Fitting a nanobody to a marsupial pyrin domain

The site on this target, a pyrin domain-containing protein from Metatheria, poses a problem of mixed chemistry. Its helices set lysines and glutamates close together, next to leucines and other greasy side chains, so a binder has to cover nonpolar surface while accommodating charges of both signs.

Target sequence, possibly one domain of the protein: KSKTPVAMDQHLTSSLDELVEHELRKFKRKLYHIALKKCYKPIPWGKLEPAHCDDLAQMLVKYYGEKYALEVTLKVLKAIHQQDVADMLLKKIQQGESGLGLSLSP

Starting nanobody: EVQLVESGGGLVQAGGSLRLSCAASGSIENAIVIGWYRQAPGKQRVVVASIIGSDFIYYSNSVKGRFTISRDNAKNTVYLQMNSLKPEDTAVYYCWLLRPGRKYYWGQGTQVTVSS

Structure prediction before any mutation:
Amino acid sequence: KSKTPVAMDQHLTSSLDELVEHELRKFKRKLYHIALKKCYKPIPWGKLEPAHCDDLAQMLVKYYGEKYALEVTLKVLKAIHQQDVADMLLKKIQQGESGLGLSLSP
Amino acid sequence: EVQLVESGGGLVQAGGSLRLSCAASGSIENAIVIGWYRQAPGKQRVVVASIIGSDFIYYSNSVKGRFTISRDNAKNTVYLQMNSLKPEDTAVYYCWLLRPGRKYYWGQGTQVTVSS
Repeated sequence: KSKTPVAMDQHLTSSLDELVEHELRKFKRKLYHIALKKCYKPIPWGKLEPAHCDDLAQMLVKYYGEKYALEVTLKVLKAIHQQDVADMLLKKIQQGESGLGLSLSP
Repeated sequence: EVQLVESGGGLVQAGGSLRLSCAASGSIENAIVIGWYRQAPGKQRVVVASIIGSDFIYYSNSVKGRFTISRDNAKNTVYLQMNSLKPEDTAVYYCWLLRPGRKYYWGQGTQVTVSS
């Protein structure tokens, strides 16, 4: 496959692309209202509401950095009952350029 | 470069417990993800448990309620407490670590064998 490591925003985009339109709207709304660590601010609703998945992923990384963007994304996915998408995101990150080939057990 | 060394595996009866340790040669405090996966002979590698960011913890359904992941940043060590072990838990257990900048690390593994 690719020899170049996949950027965090690309991992997030792939996962968000698994959401159909009404699920993506739930994601954005939950993201806007989720409790954040003290040093972080919510992404303004005016930016979230119109965002396509790739823009949304880029904003998550821009506002929160790689580590917290991943944490927040997984939290929101779990909260909107998209555990399968969250599990796949974790799998893809573990599979990265390292070639670990990790799977989630049913 | 960070090296990870797993320990604590062994042979245990079904229903028993084991505690796995993963010692890192460098700081684990800045890890984006740190966790455990396992691989049984002839099977795919599967995620067991992960710590994401500071406080998000993921468990696979097959181990939820039986296994507990934790870490000690001062000792650069990650633990997996495994209770109520089943023969199906028999595998080589690996710790792995993702650091900022897309840096992935994994250990050599420790064998866990659960007898009937």

Every structure here is computed, and every verdict on binding is inferred from those structures without any measurement. Numbering runs sequentially along each chain, with no antibody scheme. Each variant makes one replacement in the binder and is compared with the working design, the best so far.

Does G53F strengthen, weaken or preserve binding? Result: it is predicted to preserve it. In CDR2, Gly53 only grazes the target's Lys67 and Glu71, whereas phenylalanine lies against both and against Tyr68. The binder also shifts, gaining some contacts and losing backbone hydrogen bonds to Lys67 and Glu71, which may cancel the benefit. Glycine stays.

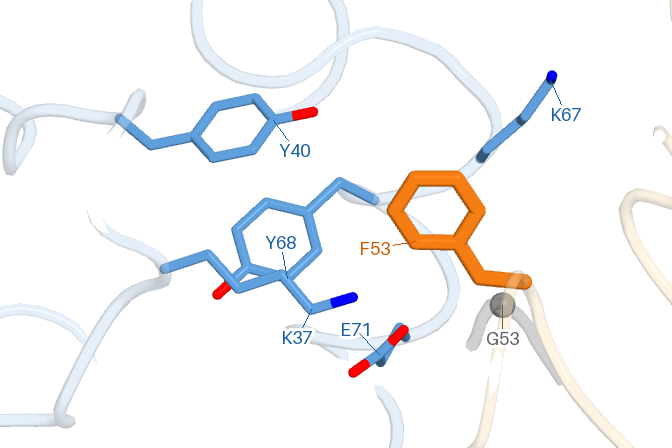
G53F near the target's Lys67, Tyr68 and Glu71, with the old side chain gray, the new one orange and target residues blue. In every panel, a dashed line is a polar contact in that particular model; only those that persist from model to model count as bonds in the text.

How does I34V alter recognition of the target? Result: predicted recognition is unchanged. Neither isoleucine nor the smaller valine makes steady contact from this CDR1 position, so Ile34 remains.

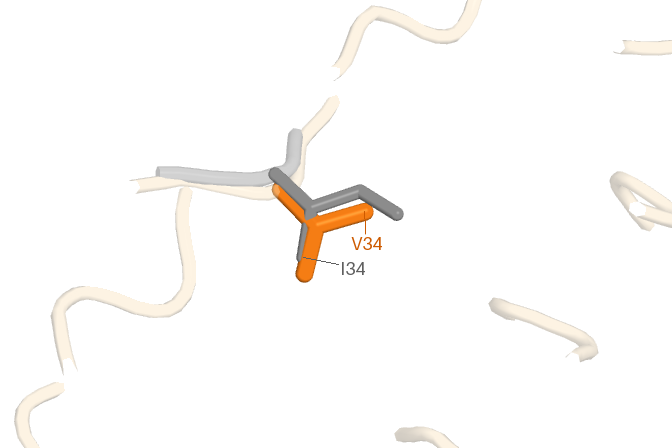
I34V, with no target residue close enough to draw.

Is the effect of S50M on affinity positive, negative or null? Result: null, as modelled. Ser50 in CDR2 brushes the target's Gln94, while the longer methionine reaches Leu90. That nonpolar pairing may be offset by the binder's Phe56 losing touch with the target's Lys78. Serine is retained.

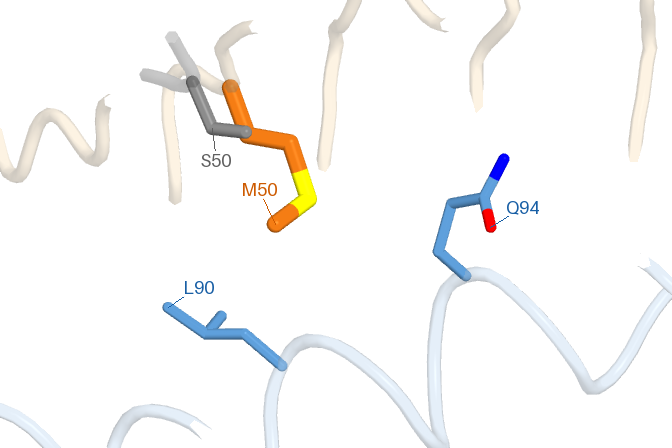
S50M beside the target's Leu90 and Gln94.

Does S54D leave binding better or worse? Result: better, by prediction. Ser54 in CDR2 hydrogen-bonds to the target's Lys37 and has a backbone hydrogen bond with Glu71. Aspartate keeps the backbone bond and forms salt bridges with both Lys37 and Lys67. Two positive partners apparently outweigh the nearby negative charge of Glu71. S54D joins the working design.

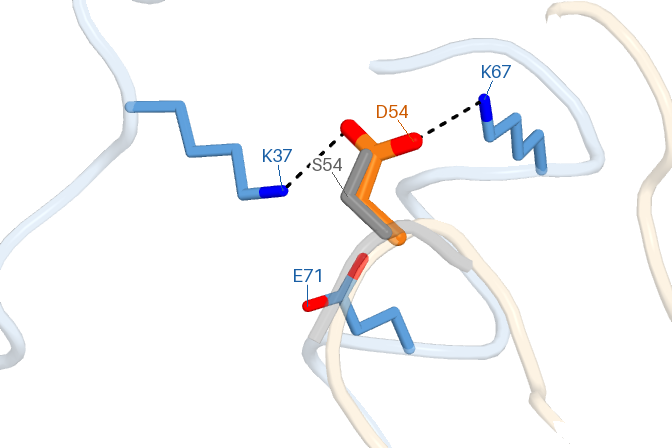
S54D among the target's Lys37, Lys67 and Glu71.

Should the N30S variant bind worse than the working design? Result: no, predicted binding is about the same. Asparagine and serine alike only skim the target's Lys67 from CDR1, and small contact changes in CDR3 add up to no clear gain. Asn30 stays.

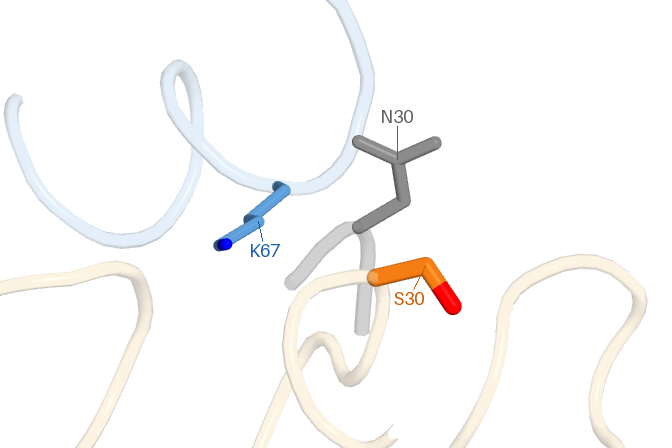
N30S near the target's Lys67.

Is D54N likely to strengthen, weaken or preserve binding? Result: weaken, by this estimate. Asparagine has nearly the shape of aspartate without its charge. It hydrogen-bonds to the target's Lys67, but both salt bridges and the backbone bond to Glu71 disappear. New contacts elsewhere in CDR2 do not compensate, and Asp54 is kept.

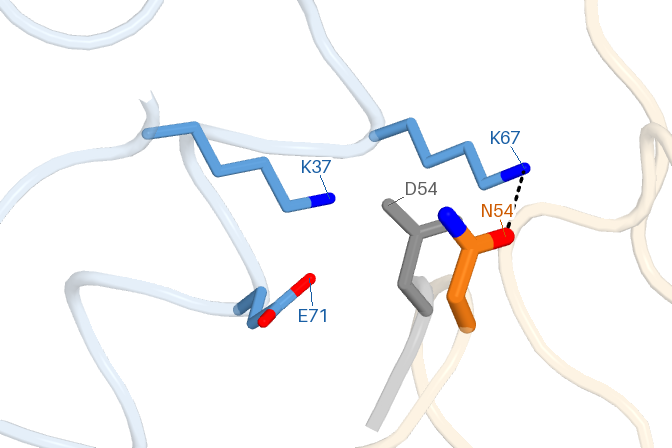
D54N with the target's Lys37, Lys67 and Glu71.

What does F56Y do to recognition? Result: predicted recognition improves. Phe56 in CDR2 rests on the target's Leu74, Lys75 and Lys78. Tyrosine gives up Lys78, holds the other two and adds a hydrogen bond to Gln83. A ring with a polar tip plausibly suits this border between greasy and polar surface, though the binder's Ile32 also gains contact with the target's Leu70. F56Y is carried forward.

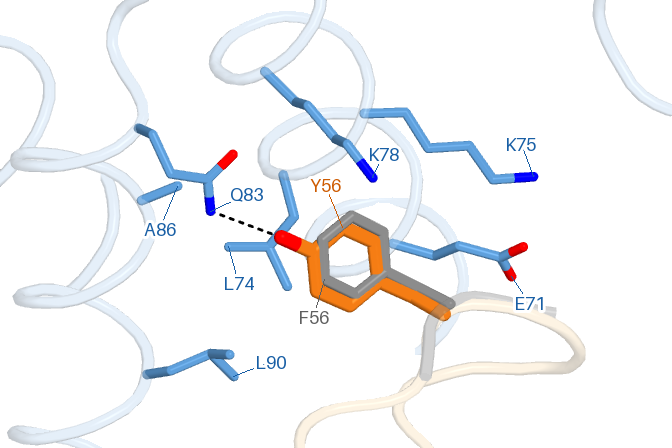
F56Y near the target's Leu74, Lys75, Lys78 and Gln83.

Is Y104W positive, negative or null for affinity? Result: null in the prediction. Tyr104 in CDR3 lightly touches the target's Ile93, while tryptophan spreads across the target's Ile93, Gly101 and Leu102. The last two lie in a loop that may be too mobile to reward extra coverage, and the binder's Arg102 loses contact with the target's Val6. Tyrosine remains.

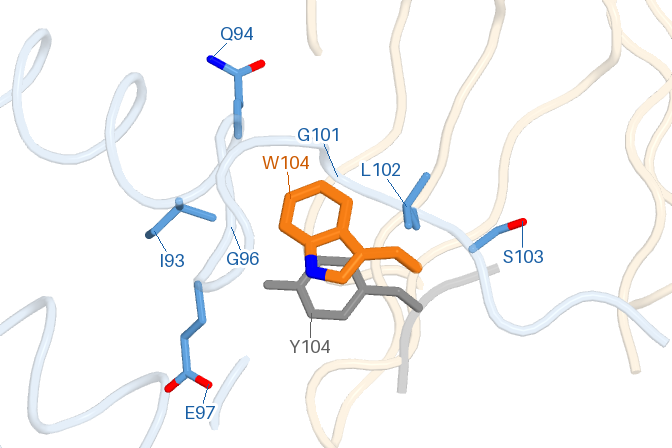
Y104W beside the target's Ile93, Gly101 and Leu102.

With Tyr56 now in the binder, does D54N leave binding better or worse? Result: worse, as computed. This time asparagine keeps the backbone bond to the target's Glu71 as well as bonding to Lys67, yet the salt bridges are again missing. That points to charge as the reason aspartate does well, and it stays.

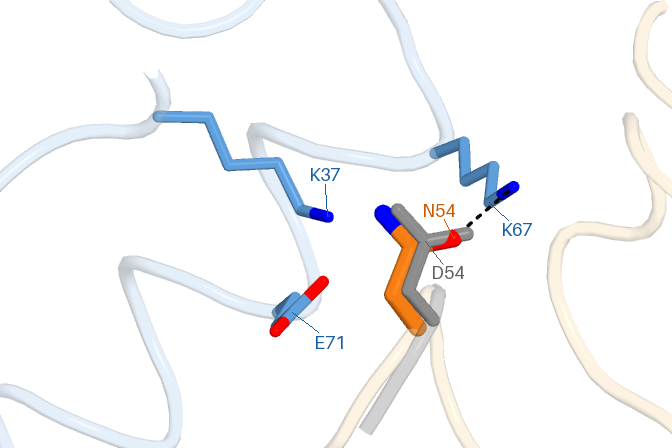
D54N in the Tyr56 design, with the target's Lys37, Lys67 and Glu71.

Should the D55K variant bind worse than the working design? Result: yes, it is predicted to. Asp55 in CDR2 sits near the like charge of the target's Glu71, but lysine makes only glancing contact there and no salt bridge. The binder's Tyr56 also loses its bond to the target's Gln83. An added positive charge may be unwelcome near the target's lysines. Asp55 is retained.

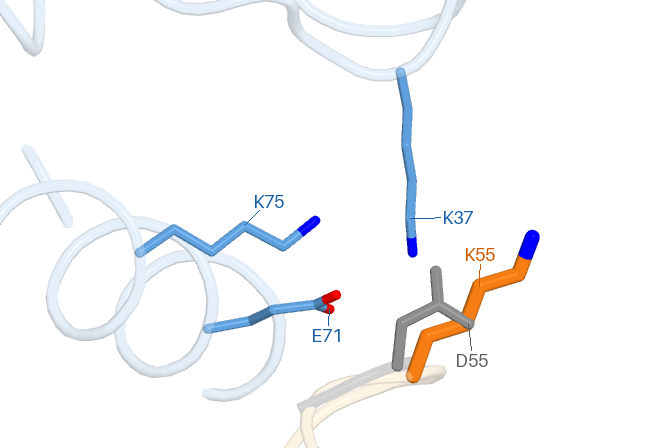
D55K near the target's Lys37, Glu71 and Lys75.

Does I32Y strengthen, weaken or preserve binding? Result: it preserves it, by this estimate. Ile32 in CDR1 nestles against the target's Met8, Glu66, Lys67 and Leu70. Tyrosine lets go of Leu70 and hydrogen-bonds to Glu66, while CDR3 loses its backbone bond to that glutamate and another hydrogen bond to the target's Pro5. This looks like an even trade, so isoleucine stays.

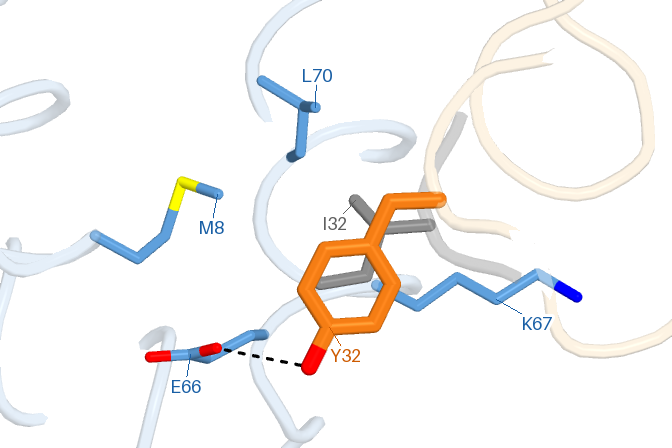
I32Y against the target's Met8, Glu66, Lys67 and Leu70.

How does Y58D alter recognition? Result: modelled recognition is unchanged. Both side chains contact the target's Leu90 from CDR2. Aspartate brings a like charge near the target's Asp87, and the binder's Tyr56 loses its bond to Gln83, so the contacts do not explain the tolerance. Tyr58 remains.

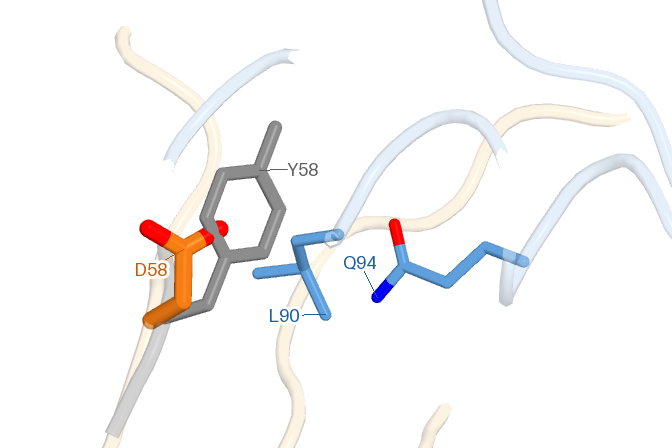
Y58D beside the target's Leu90 and Gln94.

Is the effect of G101L on affinity positive, negative or null? Result: predicted to be null. This CDR3 position hydrogen-bonds to the target's Glu66 through its backbone, which leucine does equally well without adding side-chain contact. The binder keeps Gly101.

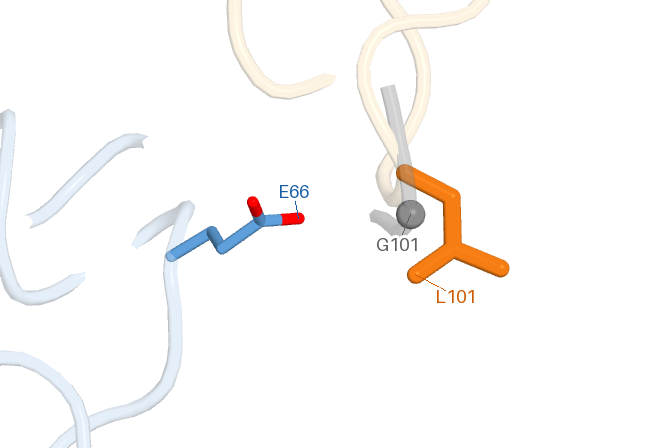
G101L near the target's Glu66.

Does Y104L leave binding better or worse? Result: worse, according to the prediction. Tyrosine touches the target's Ile93 lightly, and leucine makes similarly faint contacts there and nearby, so contacts explain little. Since tryptophan is tolerated, an aromatic ring may be what matters. Tyr104 stays.

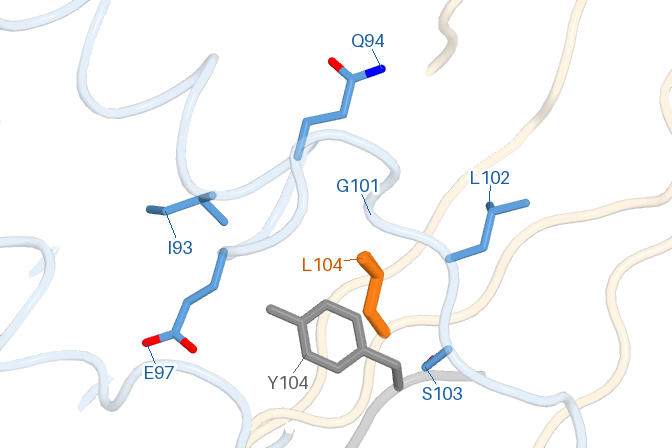
Y104L near the target's Ile93 and Gln94.

Should the R102M variant bind worse than the working design? Result: no, it is expected to bind better. Arg102 in CDR3 lies along the target's Pro5, Val6 and Ala7 and hydrogen-bonds to the Pro5 backbone. Methionine gives up that bond and settles against Ala7 and Met8, nonpolar neighbours that probably suit an uncharged, flexible chain. The binder's Arg45 also gains a hydrogen bond to the backbone of the target's Leu100. R102M is adopted.

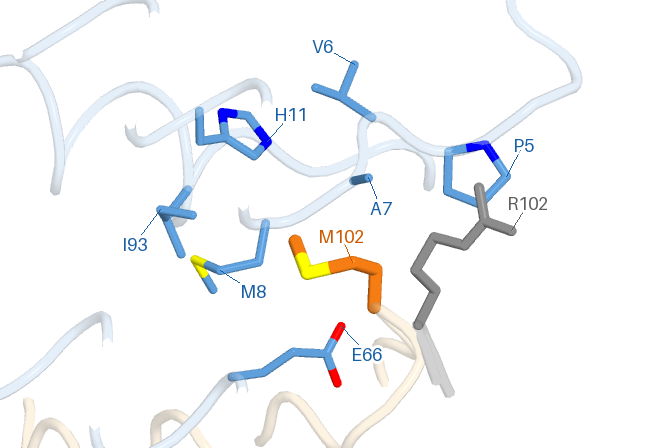
R102M near the target's Pro5, Val6, Ala7 and Met8.

With Met102 now in the binder, does N30S strengthen, weaken or preserve binding? Result: predicted binding is preserved. Either residue still only grazes the target's Lys67, and a new contact between the binder's Met102 and the target's Pro5 makes no clear difference. Asn30 remains.

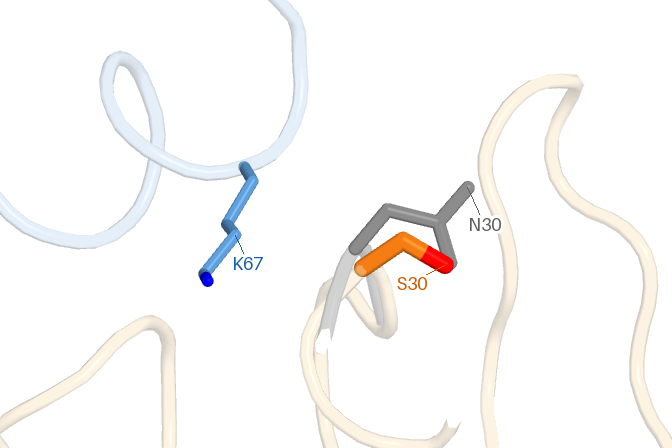
N30S in the Met102 design, near the target's Lys67.

The best design overall carries S54D, F56Y and R102M. It is predicted to bind far better than the starting nanobody, with a confidently modelled interface.

Final sequence: EVQLVESGGGLVQAGGSLRLSCAASGSIENAIVIGWYRQAPGKQRVVVASIIGDDYIYYSNSVKGRFTISRDNAKNTVYLQMNSLKPEDTAVYYCWLLRPGMKYYWGQGTQVTVSS

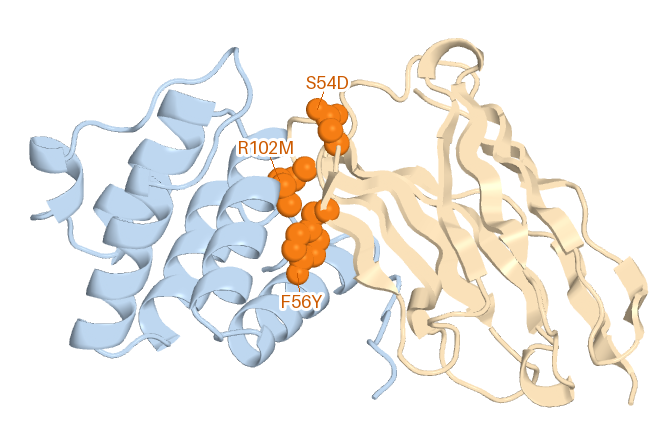
The whole final complex, with the target pale blue, the binder pale orange and side chains that differ from the start as orange spheres.

What does this target want from a binder? The predictions favor a negative charge at binder position 54, bridging the target's Lys37 and Lys67, and a nonpolar chain such as methionine at 102, against Ala7 and Met8. At 56 they favor tyrosine lying on the target's Leu74 and Lys75, although its hydrogen bond to Gln83 is absent from the final model and may not be the reason. Position 104 appears to need an aromatic ring near the target's Ile93.

Around these, the binder's Ile32 and Ile52 cover the surface surrounding the target's Leu70, its Val47 and Trp96 meet the target's Gln94, and backbone hydrogen bonds reach the target's Glu66, Lys67 and Glu71. The predictions argue against neutralising binder position 54, putting lysine at 55 or using leucine at 104. Extra bulk at 32, 50, 53, 101 or 104 brings no predicted gain, while the replacements that help keep roughly the same size and better match the local chemistry.